# What a Rhodanobacteraceae DUF1566 domain asks of a minibinder

The target is a DUF1566 domain-containing protein from Rhodanobacteraceae.

Target sequence: MSLLQNLTFIKIGATGEALPIEATEWDAVHVPELGLMYSADNVGGKRLDEEDADAACSALTLGGFTDWAQPSHRFELEAILDLSKYGPAIDERFFRNVKNDWYRTKHAITGSSGYVWFVRFSDGSVNGNYRNGRCWCRAVRSVSPSGQ

Starting minibinder: MSEEKALKKVVFTSKEAKLFVLGTLYEDEDGRRYVYLPLKGLARGPAPDSEYELILDEEGRITRFERISGEAIRSPELIRAIVRKVEELLRE

Computed backbone of the complex, before any changes:
Amino acid sequence: MSLLQNLTFIKIGATGEALPIEATEWDAVHVPELGLMYSADNVGGKRLDEEDADAACSALTLGGFTDWAQPSHRFELEAILDLSKYGPAIDERFFRNVKNDWYRTKHAITGSSGYVWFVRFSDGSVNGNYRNGRCWCRAVRSVSPSGQ
Amino acid sequence: MSEEKALKKVVFTSKEAKLFVLGTLYEDEDGRRYVYLPLKGLARGPAPDSEYELILDEEGRITRFERISGEAIRSPELIRAIVRKVEELLRE
């Protein structure tokens, strides 16, 4: 077995183009190892419940893409945590305005259909909350194998 | 629901088993430790295919390998390899 020690973060511009690390304006962050792209900022500018977060993600155009959604699995948030950092536990060069607070997913907790997993980005903790509980949202999209 | 604190990332791949693992060591409010281990096929979509919990004793040894969801690992050899690798990474 081999060890993948670091993820690659690529800033994505308004037309879907890869940008250099020093870019000061970007729409999204591509993580090729995961096949995922993340919104560079929070969705909706406030805490949202599940229905409002779905609507806000569906309305996004970022990087020229329109297939944005809430994280469907807690892995999608846990994967970008950087536990070498605190307040927030993430590389802030790539992810803007990360709150030291809970971020929602649609990942249902096994045996508890009204509850979903939340991830706290101050320290990487996890907990469950109701679907209608309000918290922060970061949008994700799947990147095709061809990089599109 | 109790809060579970992230202590350490547990990340590895196995090209032989075609797996990508990006797991986390957690500690619950009772001080019990476990590794949450989502297993993702390398040639599969972005979501994990299955989820496991590896329960640790007070000495940091894995005593249970429990499936939360998804496909069961059918190979005892793969299970042992995963357990050994996780224990190695936790000692770092």
């Amino acid at each position: 077995m081999s060890l993948l020690q670091n993820l690659t973060f690529i800033k994505i511009g308004a037309t879907g183009e890869a940008l250099p690390i020093e870019a000061t304006e970007w729409d999204a962050v591509h993580v090729p190892e995961l096949g995922l792209m993340y919104s560079a900022d929070n969705v909706g500018g406030k805490r949202l419940d599940e229905e409002d977060a779905d609507a806000a993600c569906s309305a996004l155009t970022l990087g020229g893409f329109t297939d944005w959604a809430q994280p469907s699995h807690r892995f999608e948030l846990e994967a970008i945590l950087d536990l070498s950092k605190y307040g927030p536990a993430i590389d802030e060069r790539f992810f803007r305005n990360v709150k030291n607070d809970w971020y929602r997913t649609k990942h249902a907790i096994t045996g508890s259909s009204g509850y979903v997993w939340f991830v706290r980005f101050s320290d990487g903790s996890v907990n469950g909350n109701y679907r209608n509980g309000r918290c922060w949202c970061r949008a994700v999209r799947s990147v095709s194998p061809s990089g599109q | 629901m109790s809060e579970e604190k992230a202590l350490k990332k547990v990340v590895f791949t196995s090209k032989e088993a075609k797996l990508f693992v990006l797991g986390t060591l957690y500690e619950d409010e009772d001080g019990r430790r476990y590794v949450y281990l989502p297993l993702k096929g390398l040639a599969r979509g972005p979501a994990p295919d299955s989820e496991y919990e590896l329960i640790l004793d007070e000495e940091g040894r894995i005593t249970r390998f429990e499936r939360i969801s998804g496909e069961a690992i059918r190979s005892p050899e793969l299970i042992r390899a995963i357990v050994r690798k996780v224990e190695e990474l936790l000692r770092e």

The structures and the effects on binding described here are all computed, not measured; they are plausible, but no experiment has checked them.

## The loop near H73 and F75

The first mutant carried D49P + R74K, made in the starting design. Both binder residues sat in loops without steady contact with the target, though D49's neighbor, binder P48, packed against target H73 and F75.

The mutant was predicted to bind better and became the best design so far. P49 took over the packing on H73 and F75 from P48, while K74 still touched nothing. Binder K9 also gained an H-bond to the backbone of target L81. A nonpolar proline probably suits these aromatic rings better than a charged aspartate, but the two edits were not tested apart.

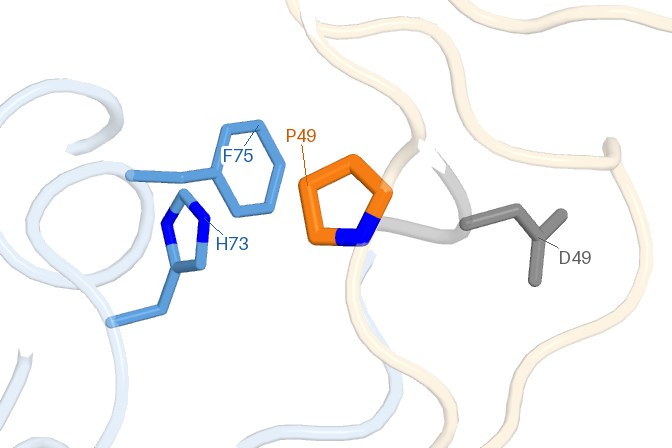
D49P beside target residues H73 and F75, with the old side chain in gray, the new one in orange and the target in blue. Here and below, any dashes link polar atoms that lie close in one sampled model; the text goes by what most predictions agree on, which may be fewer bonds.

## The strands facing L7 and E78

Next came V11F + Y26R, on neighboring strands of the binder. V11 only grazed target L3. Y26 made an H-bond to target E78 and packed on V126.

This pair was predicted to strengthen binding, and it was carried forward. F11 now packed on target L7 and A79. R26 formed a salt bridge with E78, added an H-bond to the backbone of G124 and kept its packing on V126, despite having the like-charged R74 nearby. A larger nonpolar side chain at 11 and a positive charge facing E78 both fit the result, though their shares can't be separated.

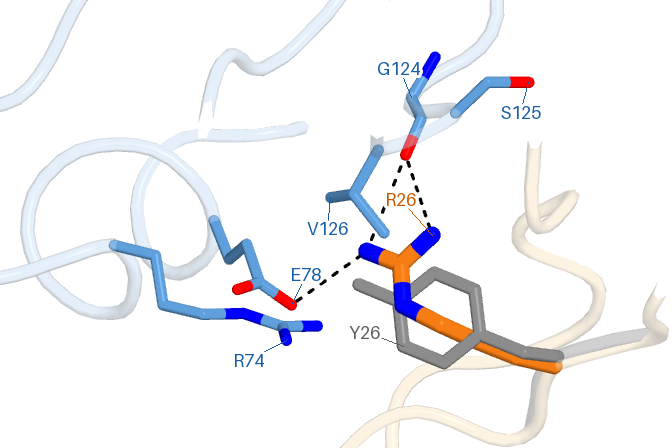
Y26R among target residues R74, E78, G124, S125 and V126.

## The first loop and R120

E3Y + T13S + I82V followed. E3, in the binder's first loop, held a salt bridge with target R120 and an H-bond to S125, with the like-charged D123 close by. T13 paired backbone to backbone with target S2, and I82 lightly touched target M1.

The mutant was predicted to bind worse, so the best design so far stayed in place. Y3 packed on target W102, R120 and S125 and made H-bonds to the latter two, but an uncharged tyrosine can't replace the salt bridge. S13 lost its backbone pairing with S2, and V82 lost its light contact. Any of these losses may have contributed.

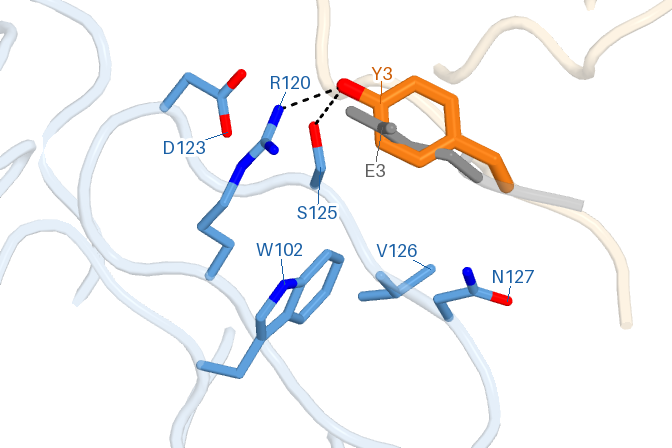
E3Y near target residues W102, R120, D123, S125, V126 and N127.

## The strand beside F75 and R74

P38L + I68L changed two nonpolar residues into leucine. On the binder's third strand, P38 made slight contact with target F75; on the fifth, I68 made slight contact with target T110.

Binding was predicted to be far weaker, and the edits were dropped. L38 actually packed more firmly on F75, while L68 had no steady contact. Elsewhere, binder F11 let go of target A79 and binder L22 let go of L34. These shifts don't clearly explain so large a drop.

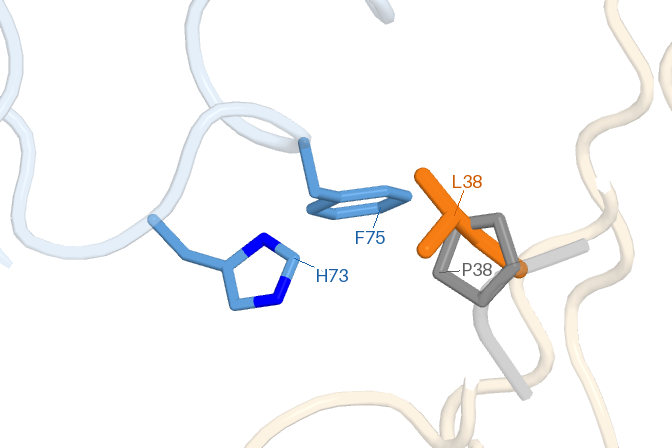
P38L beside target residues H73 and F75.

M1D + Y36R came next. Binder M1 packed on target I109, and Y36, on the third strand, packed on target R74 and E78.

This mutant was predicted to bind worse and was not kept. D1 had no steady contact, as might be expected when a charged side chain replaces one that packed on isoleucine. R36 still lay against R74, now with like charges close together, and its packing on E78 was gone. Either change could have hurt.

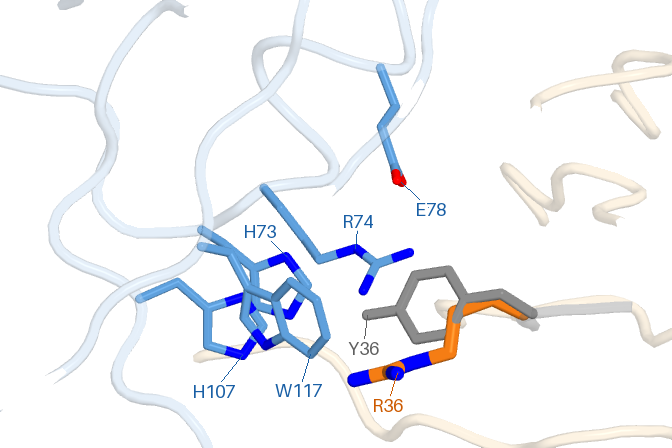
Y36R near target residues H73, R74, E78, H107 and W117.

## Positions 11, 49 and 26

F11P + P49D changed both nonpolar contacts described earlier: F11 on target L7 and A79, and P49 on H73 and F75. The second edit restored the starting residue.

The mutant was predicted to bind far worse, leaving the best design unchanged. The model found no dependable placement, so there are no new contacts to interpret. The loss of an aromatic ring at 11 and the return of a charge beside H73 and F75 are both possible causes.

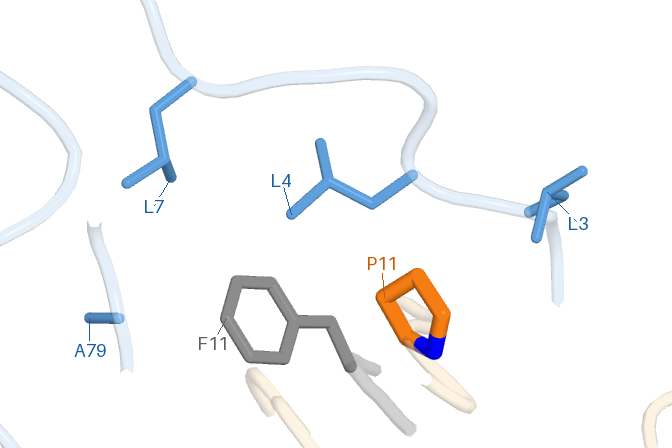
F11P near target residues L3, L4, L7 and A79.

R26Y + E51D returned position 26 to its original tyrosine and shortened an acidic side chain. R26 held the salt bridge with target E78, the H-bond to the backbone of G124 and the packing on V126. E51 brushed target H73 and H107.

Again, the prediction was much weaker binding, and the mutant was set aside. Its pose was too uncertain to read contacts from. Tyrosine has no positive charge to offer E78, which may be part of the reason, but E51D can't be ruled out.

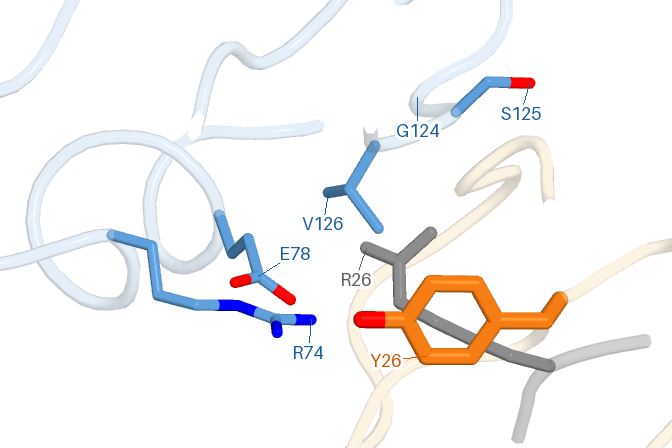
R26Y laid onto the earlier design's pose, near target residues R74, E78, G124, S125 and V126.

F11I + R26I put isoleucine at both strand positions, replacing the ring against target L7 and A79 and the charge facing E78.

The mutant was predicted to bind far worse and went no further. With no trustworthy pose, the contacts can't settle the cause. Still, isoleucine is smaller than phenylalanine and, unlike arginine, can't form a salt bridge.

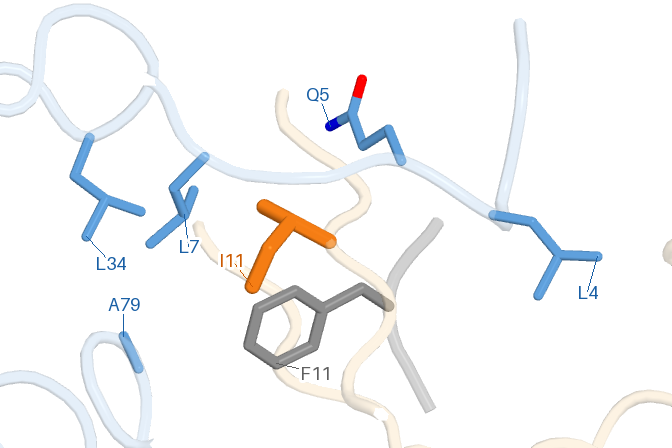
F11I near target residues L4, Q5, L7, L34 and A79.

## The helix and the first strand

L7M + K85F paired a strand edit with a helix edit. Binder L7 lightly touched target L83. K85 made an H-bond to the backbone of target M1 and packed on M1 and L3.

Binding was predicted to weaken greatly, and the best design so far held. No new contacts could be assigned with confidence. Phenylalanine can't supply lysine's charged, polar end, which may matter at M1, but L7M was changed at the same time.

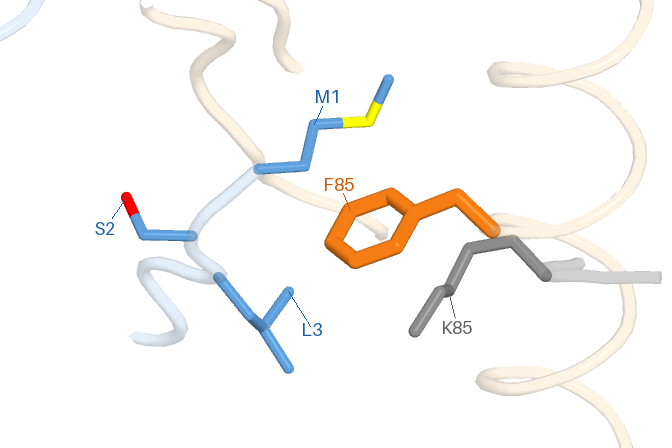
K85F near target residues M1, S2 and L3.

E3W + K9I + T13L replaced three polar residues with nonpolar ones. E3 held target R120 and S125. K9 made H-bonds to the backbone of A79 and L81 and packed on L81 and L83. T13 kept its backbone pairing with target S2.

The mutant was predicted to bind far worse and was rejected. The model gave no reliable pose. Tryptophan can't keep the salt bridge with R120, nor can isoleucine keep lysine's side-chain H-bonds; which loss mattered most is unknown.

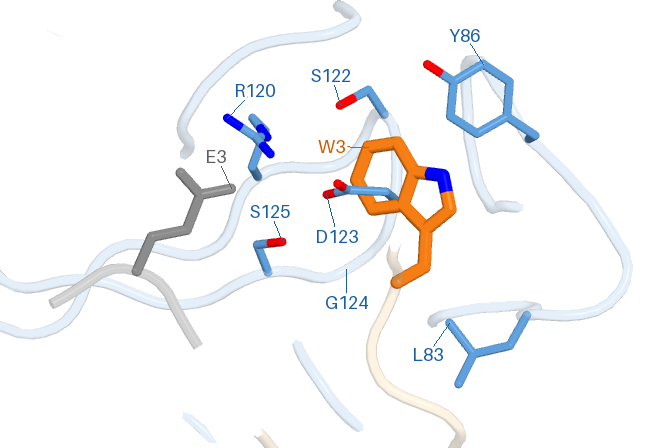
E3W laid onto the earlier design's pose, near target residues L83, Y86, R120, S122, D123, G124 and S125.

M1K + E3Q + S14D revisited the binder's first residues. M1 packed on target I109, E3 held R120 and S125, and S14 packed on target M1.

This combination was predicted to weaken binding, so it was not adopted. K1 gained an H-bond from its backbone to target N127. Q3 packed on W102 and S125 but lost the salt bridge with R120, since glutamine is neutral. D14 still packed on M1. The lost charge pairing is a plausible cause, not an isolated one.

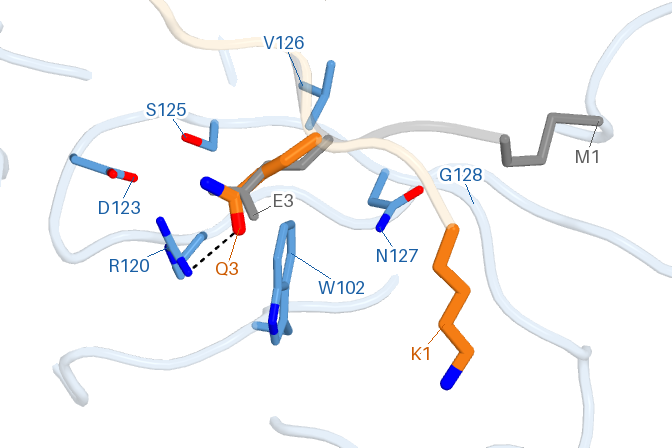
E3Q and M1K near target residues W102, R120, D123, S125, V126, N127 and G128.

## The tail and the V126 strand

E92Q stood alone. E92, in the binder's C-terminal tail, had no steady contact with the target.

The mutant was predicted to bind about as well as the best design so far, which was retained. Q92 formed an H-bond to target Q5, but this extra contact brought no clear predicted gain.

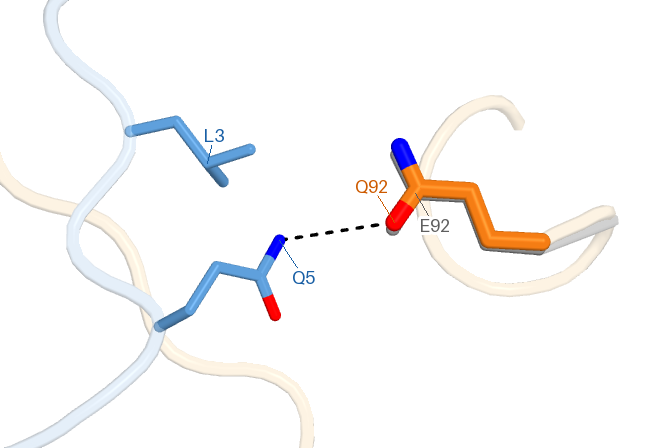
E92Q near target residues L3 and Q5.

E4Q was also a single edit. E4, on the first strand, paired backbone to backbone with target V126.

It was predicted to strengthen binding and became the best design so far. The backbone pairing remained, and Q4's side chain now packed on V126 too. A neutral side chain probably sits more easily against valine than a charged one. Here the credit belongs to one edit.

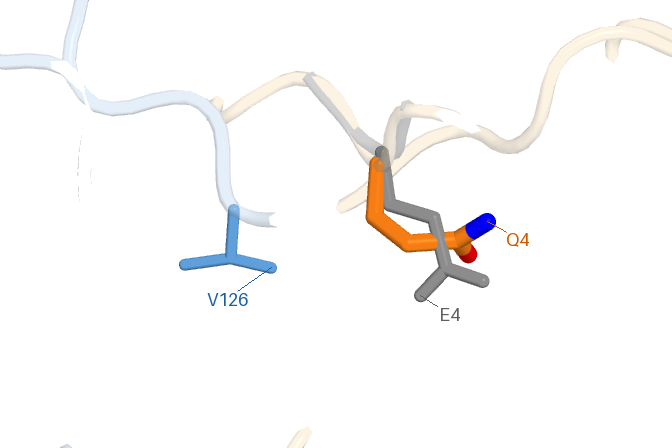
E4Q beside target residue V126.

## The pocket around L4, L7 and F75

F11Y + G23A + A43E joined a contact residue to two residues, G23 and A43, without steady target contact. F11 still packed on target L7 and A79.

The mutant was predicted to bind better and was carried forward. Y11 packed on target L4, N6 and L7 and made H-bonds to the backbone of Q5, N6 and L7. Binder F20 also gained packing on L7 and F75. A23 and E43 still touched nothing. Tyrosine keeps the aromatic ring and adds a polar group, a likely advantage, though the other edits may have helped.

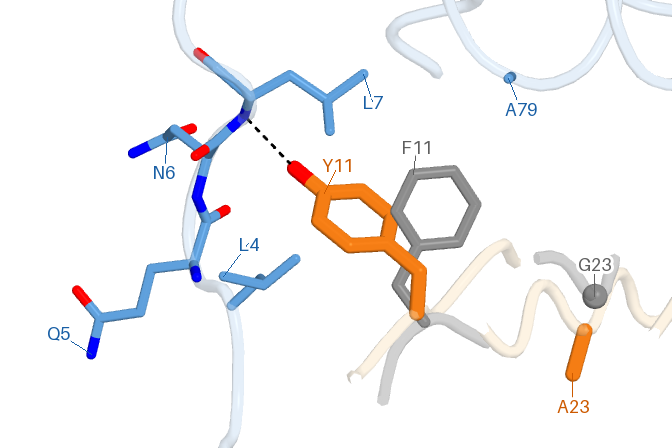
F11Y and G23A near target residues L4, Q5, N6, L7 and A79.

Y11F + F20Q + E92Q reversed the edit at 11 and altered its neighbor on the second strand. Y11 had the contacts just described, F20 packed on target L7, L34 and F75, and E92 was free of the target.

Predicted binding was essentially unchanged, and the best design so far stayed. F11 packed on Q5, L7 and L34, while Q20 swapped nonpolar packing for an H-bond to the backbone of E33. That exchange may have balanced out.

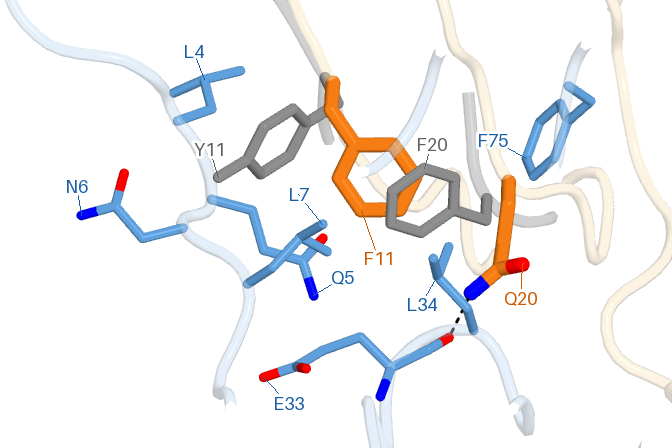
Y11F and F20Q near target residues L4, Q5, N6, L7, E33, L34 and F75.

F20Q + E92Q left Y11 in place, with F20 again packed on target L7, L34 and F75 and E92 making no steady contact.

This mutant, too, was predicted to bind about equally well, and it did not replace the best design. Q20 only skimmed E33, L34 and F75. Y11 gained packing on L34 but lost its H-bonds to the backbone of Q5 and L7. The contacts don't show why the prediction held level.

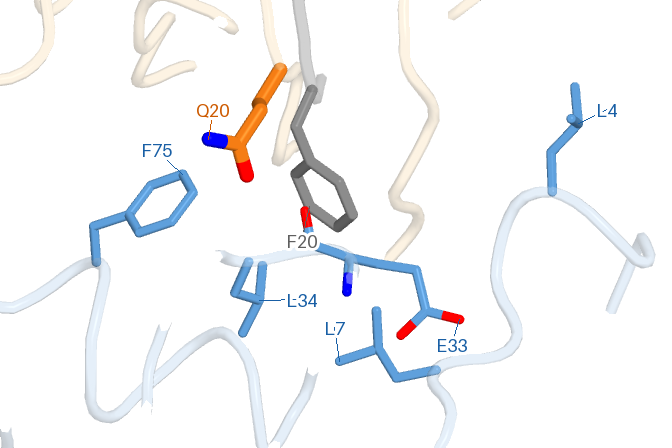
F20Q near target residues L4, L7, E33, L34 and F75.

## The second strand at E78

T24V + R26W altered two positions on the same strand. T24 lightly touched target E78, and R26 still held its salt bridge with E78, its H-bond to the backbone of G124 and its packing on V126.

The mutant was predicted to bind far worse and was discarded. V24 kept its light touch, but W26 merely brushed R74, and R26's other contacts vanished. Nearby, Q4 lost its packing on V126. Tryptophan's lack of charge is a likely factor, though T24V came with it.

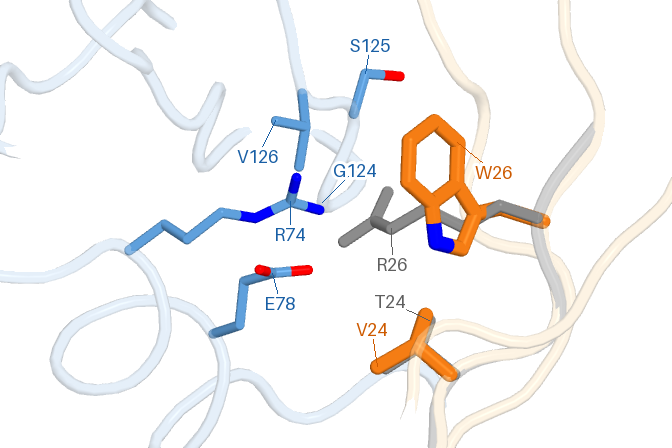
R26W and T24V near target residues R74, E78, G124, S125 and V126.

## What this target wants from a binder

The overall best was the mutant that introduced F11Y + G23A + A43E, on top of the earlier D49P + R74K, V11F + Y26R and E4Q. It was predicted to bind far better than the starting design.

Final design: MSEQKALKKVYFTSKEAKLFVLATLREDEDGRRYVYLPLKGLERGPAPPSEYELILDEEGRITRFERISGEAIKSPELIRAIVRKVEELLRE

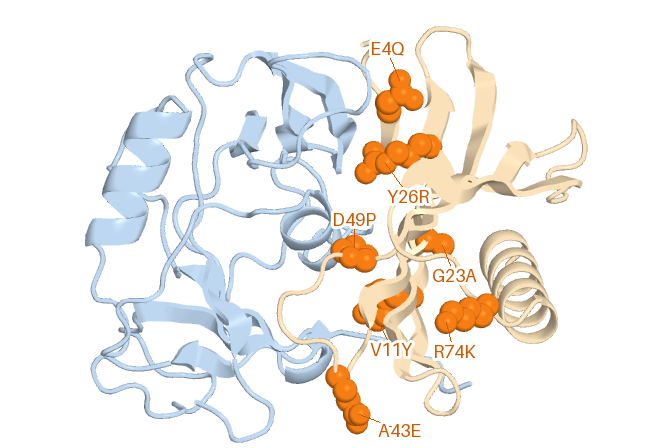
The whole final complex, with the target in pale blue, the binder in pale orange and the side chains that differ from the start as orange spheres.

The predictions favor a binder that matches nonpolar and charged areas of the target separately. At position 11, facing target L4 and L7, they favor a large aromatic side chain. Tyrosine arrived with the final gain, but phenylalanine did about as well in a later combination. Proline and isoleucine appeared only in mutants predicted to be much weaker. Position 20 is more tolerant: glutamine replaced phenylalanine without a clear predicted cost. Near H73 and F75, proline at 49 looks better than aspartate.

Charge matters at the other contacts. Arginine at 26 suits target E78, and every mutant with tyrosine, isoleucine or tryptophan there in its place fell far behind. Glutamate at 3 suits R120; tyrosine, tryptophan and glutamine all came with weaker predictions. Each of those mutants carried other edits, so these are strong hints rather than proof. The clearest single lesson is at position 4, where neutral glutamine is favored over glutamate beside V126.

More tentatively, the predictions favor keeping K9, T13 and K85, which hold the target's backbone, and leaving M1, Y36 and P38 alone. What to avoid is losing the charges that face E78 and R120, or placing a charge against the nonpolar surface. An added contact is not enough by itself: Q92 gained an H-bond with no clear predicted benefit, and L38 packed more firmly in a mutant predicted to bind far worse.